A minibinder against a histidine phosphatase family protein

The starting design was a 63-residue minibinder that laid two helices and their connecting loop against a histidine phosphatase family protein from the Terrabacteria group. All structures and binding effects described here were computed, and none was measured.

Target sequence: MRWLEIRRHSLTKKGEARGRGSHLSAAGVSLARAVGMGLGPFACVLSSSSPRAIETAVAMGYAVDDVVEMPSGYVPGEADHHDQWRWKSPYETYAQLISSQGGVAQAARAHRNLWIRAVESVPDGSGALIISHGGSIEPGLVDCLPTADHRSWGMPFSHCDGARLTYIDGRFQAITFSRAPQKIRTR

Starting binder: SEDEEYIEVLKELIEIGKEFLESGKRQLTEKQRDKFEKQIEELYIPYRIYRRKGRRRKKKKKK

Along the binder's first helix, Glu5 and Glu19 formed salt bridges with target Lys13 and Arg33, respectively. Between them, Leu13 nestled against target Val29, Glu55 and Ala59, and farther along Phe20 covered target Met60 and Gly61. From the loop, Arg26 hydrogen-bonded to the backbone of target Met60. The second helix set Phe36 on target Val58, Gly61, Tyr62 and Ala63. Each mutant was made from, and compared with, the best design at the time, called the parent.

The first mutant, L13I/Q32M, was predicted to diminish binding. Leu13 had been well seated, whereas Gln32 only grazed target Phe42, Ala43 and Ala63. The mutant could not be placed reliably on the target. Isoleucine branches closer to the backbone and may have fitted the leucine site poorly, but the two changes could not be separated here.

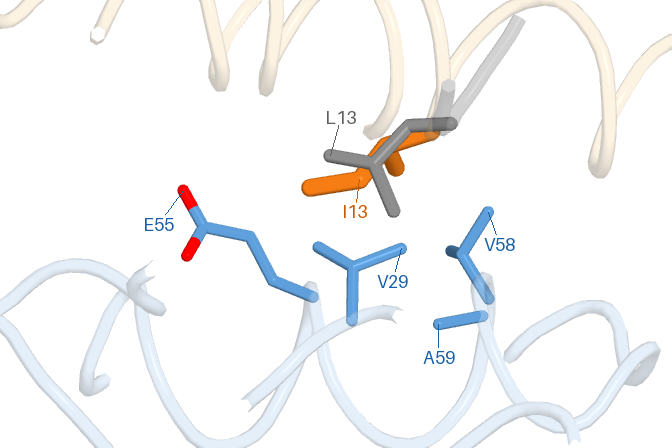
L13I is shown with target Val29, Glu55, Val58 and Ala59, with the old side chain gray, the new one orange and target residues blue. The close-ups each come from a single predicted structure, whose polar contacts are dashed; the text follows the consensus of the predictions, so the two can differ.

With I40K, computed binding went down. Ile40, on the second helix, had only brushed target Val58, and the mutant's position was uncertain. A charge may have been unwelcome at the edge of this nonpolar patch.

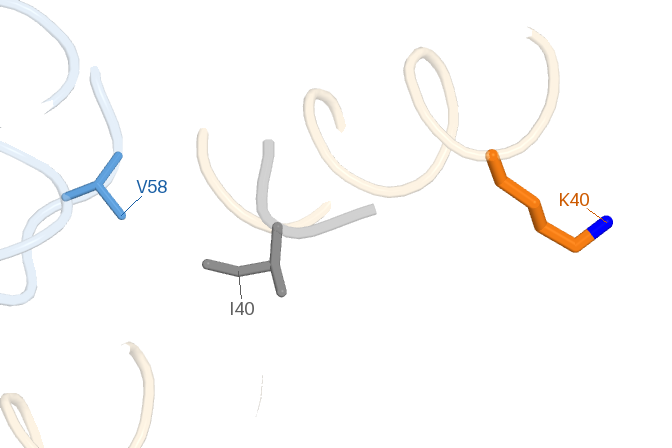
I40K is shown near target Val58, with the mutant overlaid on the parent's pose.

Q32L alone was disfavored by the calculation. The light contact with target Phe42, Ala43 and Ala63 gave way to a complex too uncertain to interpret. Leucine, like methionine before it, lacks glutamine's hydrogen-bonding amide, which suggested that this position preferred a polar group.

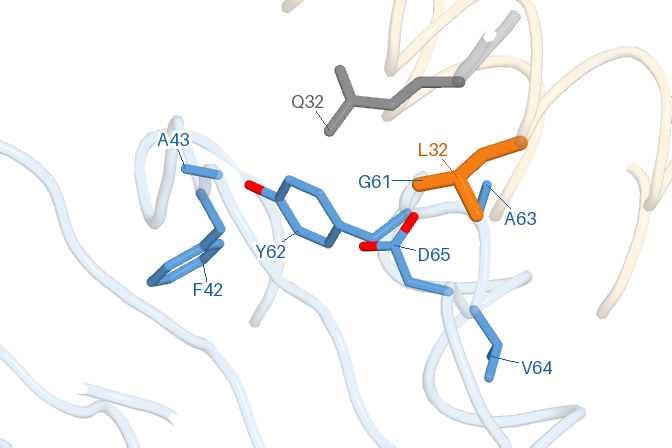
Q32L is overlaid on the parent's pose beside target Phe42, Ala43 and Gly61 through Asp65.

For E8Y/V9T, predicted affinity rose sharply. On the first helix, Glu8 had made no consistent contact, while Tyr8 rested on target Ala26. Val9 had leaned on target Ser25, while Thr9 lightly touched Leu24, Ser25, Ala26 and Val29. The ring may have buried more surface, and the threonine hydroxyl may have suited the nearby loop backbone, but neither change was tested alone. This mutant became the parent.

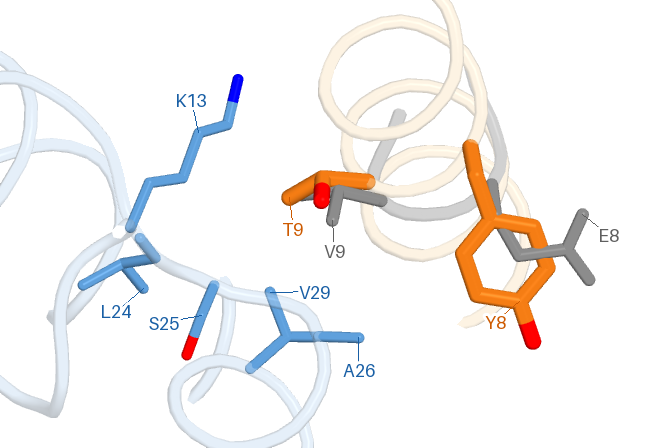
E8Y/V9T is shown with target Lys13, Leu24, Ser25, Ala26 and Val29.

R26G sent computed binding far down. In this parent, the loop arginine hydrogen-bonded to the backbone of target Arg33 and Met60 and lay against Met37, Gly61 and Tyr62. Glycine kept none of these contacts. The change probably removed an anchor, and may also have loosened the loop.

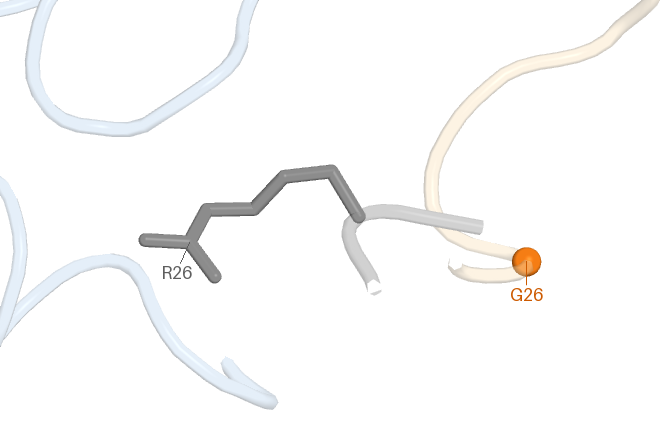
R26G is shown with the parent overlaid on the mutant's pose and no target residue near enough to draw.

Predicted affinity fell with E19L. The first helix's salt bridge to target Arg33 was replaced by leucine packing against Arg33 and Ala59. The binder also shifted, separating its Glu5 from target Lys13, Phe20 from target Met60, and Arg26 from target Tyr62. The new nonpolar contact apparently did not make up for a charge pair that helped hold the helix in register.

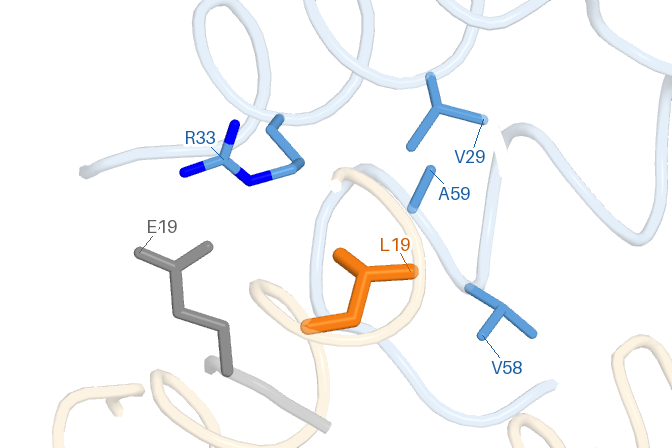
E19L is shown with target Val29, Arg33, Val58 and Ala59, with the parent overlaid on the mutant's pose.

R55E was predicted to boost binding and was carried forward. Neither residue made a lasting target contact from this position late in the second helix, so the contacts did not explain the gain. One possibility is that glutamate eased repulsion within the binder's very basic C-terminal stretch.

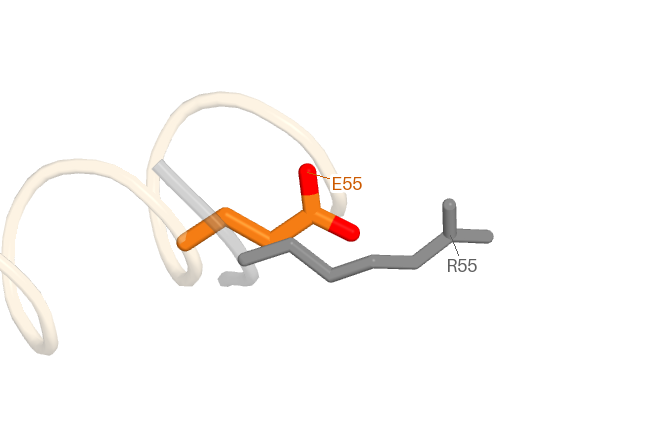
R55E is shown with no target residue close enough to draw.

The calculation strongly disfavored R26F. The parent's arginine hydrogen-bonded to the backbone of target Gly36 and Met60 while lying along Met37, Gly61 and Tyr62. With phenylalanine, no dependable arrangement emerged. Taken with R26G, this suggested that bulk was not enough, and that the site needed a long side chain able to donate hydrogen bonds.

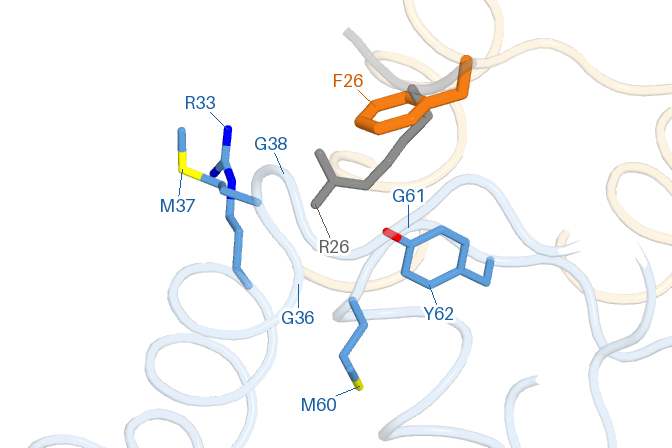
R26F is shown among target Arg33, Gly36, Met37, Gly38, Met60, Gly61 and Tyr62.

Computed binding went down with E5D. Near the start of the first helix, both glutamate and aspartate lay against target Lys13, so the contacts offered no clear cause. Aspartate keeps the charge but is one methylene shorter, and may have reached less comfortably in this parent.

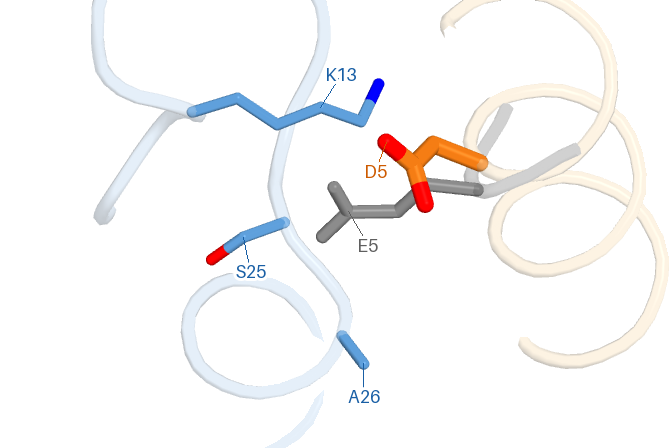
E5D is shown with target Lys13, Ser25 and Ala26.

F36E brought a steep fall in predicted affinity. The ring on the second helix had covered target Val58, Gly61, Tyr62 and Ala63, and the mutant had no well-defined placement. A carboxylate is costly to bury, and was probably a poor match for this largely nonpolar surface.

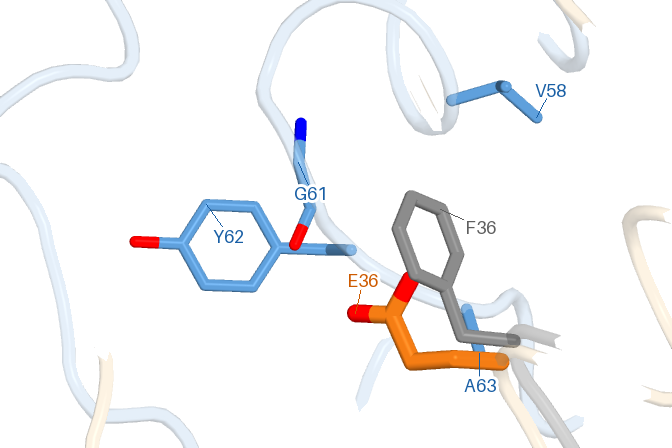
F36E is shown against target Val58, Gly61, Tyr62 and Ala63.

Y6N was predicted to diminish binding greatly. Tyr6, on the first helix, had rested against target His23, and with asparagine the binder could not be positioned with any certainty. The small amide presumably could not replace the broad face of an aromatic ring.

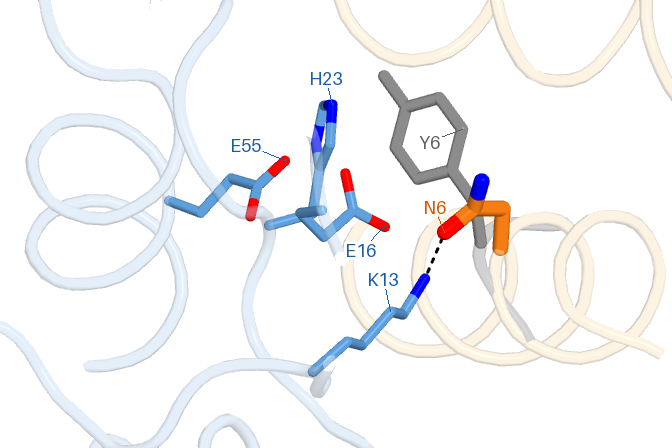
Y6N is shown with target Lys13, Glu16, His23 and Glu55.

With Y6R, computed binding also dropped sharply. Arginine still touched target His23, and new contacts appeared: binder Glu5 and Lys35 hydrogen-bonded to the backbone of target Ala26 and Asp65, respectively, and binder Ile16 met target Ala59. Binder Arg26, however, lost its packing against target Met37 and Gly61. Both changes at position 6 pointed to a need for tyrosine's shape or aromatic character, beyond simply reaching the histidine.

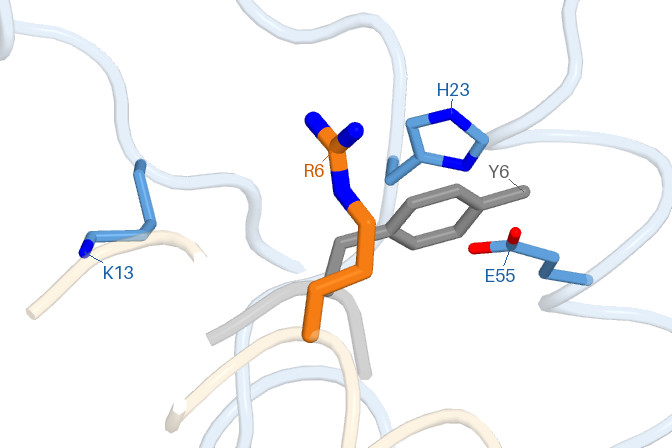
Y6R is shown with target Lys13, His23 and Glu55.

E15K was favored by the calculation, and the mutant became the parent. Neither glutamate nor lysine engaged the target consistently from this first-helix position. The contacts left the gain unexplained, though the charge reversal might have acted within the binder itself.

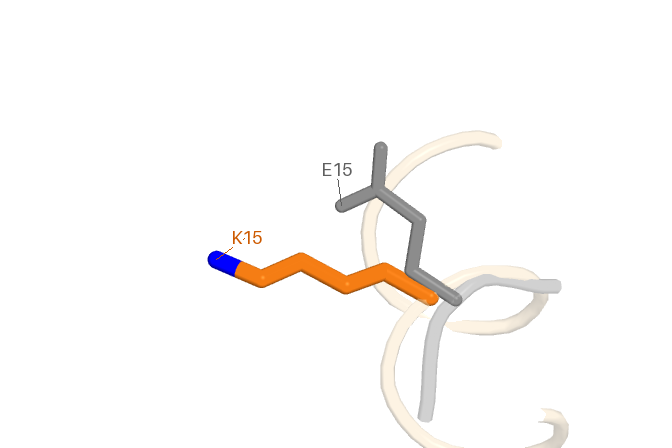
E15K is shown without target residues, none being close enough to draw.

E5D, tried again in this parent, left predicted affinity essentially unchanged. This time both glutamate and aspartate packed against target Lys13 and formed a salt bridge with it. The cost of shortening the side chain thus seemed to depend on the surrounding design. Glu5 was retained.

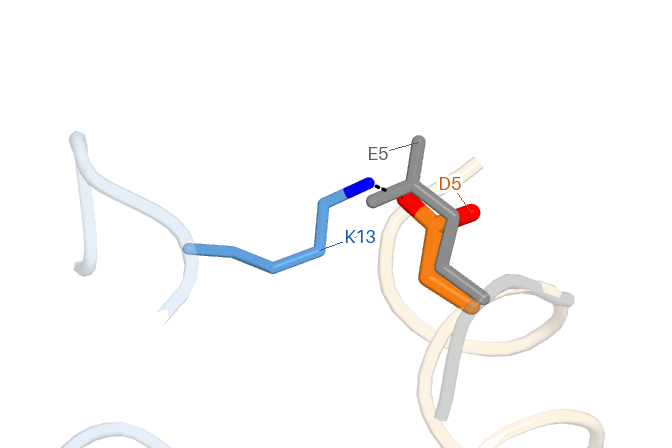
E5D is shown beside target Lys13.

With F20V, computed binding went up, and the change was kept. Near the end of the first helix, Phe20 had touched target Arg33, Met60 and Gly61. Valine touched only Gly61, but binder Ile16 gained a contact with target Val29. The smaller side chain may have let the helix settle more comfortably against the target.

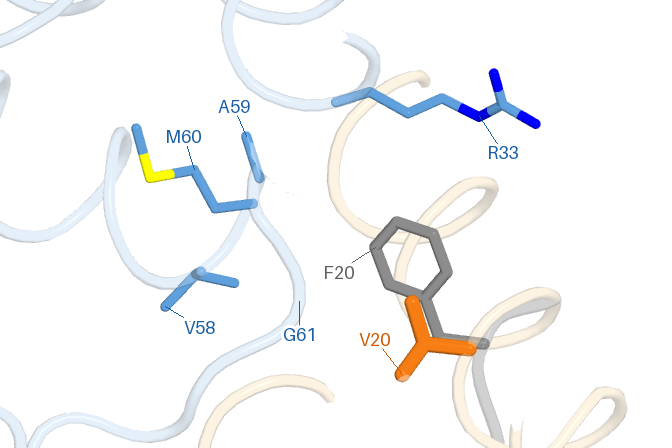
F20V is shown with target Arg33, Val58, Ala59, Met60 and Gly61.

That mutant was the best design overall. It carried E8Y/V9T/E15K/F20V/R55E, had a confidently modelled interface, and was predicted to bind far better than the starting design.

Final binder: SEDEEYIYTLKELIKIGKEVLESGKRQLTEKQRDKFEKQIEELYIPYRIYRRKGERRKKKKKK

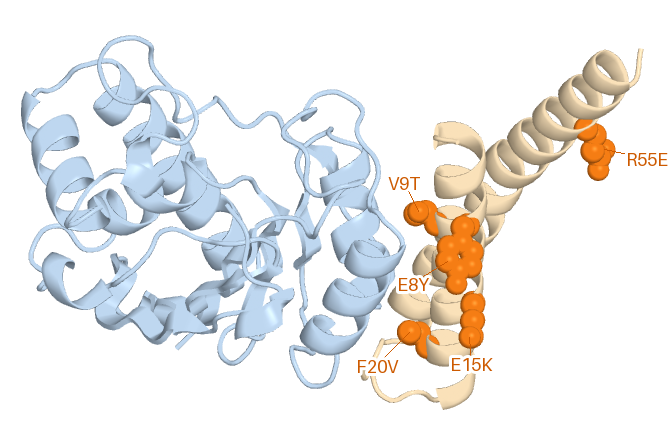
The final complex is shown with the target pale blue, the binder pale orange and the side chains that differ from the start as orange spheres.

Taken together, the predictions favored a binder held at three main positions: a tyrosine at 6 against target His23, an arginine at 26 reaching the backbone of target Met60, and a large nonpolar ring at 36 over target Val58, Gly61, Tyr62 and Ala63. Supporting these were an acid at 19 paired with target Arg33, a nonpolar residue at 40, and a glutamine at 32, which in the final model hydrogen-bonded to the backbone of target Phe42. Binder Leu13 and Ile16 supplied packing around target Val29 and Ala59, though neither was tested alone.

The calculation also favored Tyr8 and Thr9 as a pair, with the ring on target Ala26 and the threonine ultimately hydrogen-bonded to the backbone of target Leu24. It preferred compact valine at 20, and Lys15 and Glu55 away from the interface, while glutamate was the safer acid at 5. By these predictions, the things to avoid were replacing any of the three anchors, putting charge at 36 or 40, and trading the polar side chains at 19 and 32 for nonpolar ones.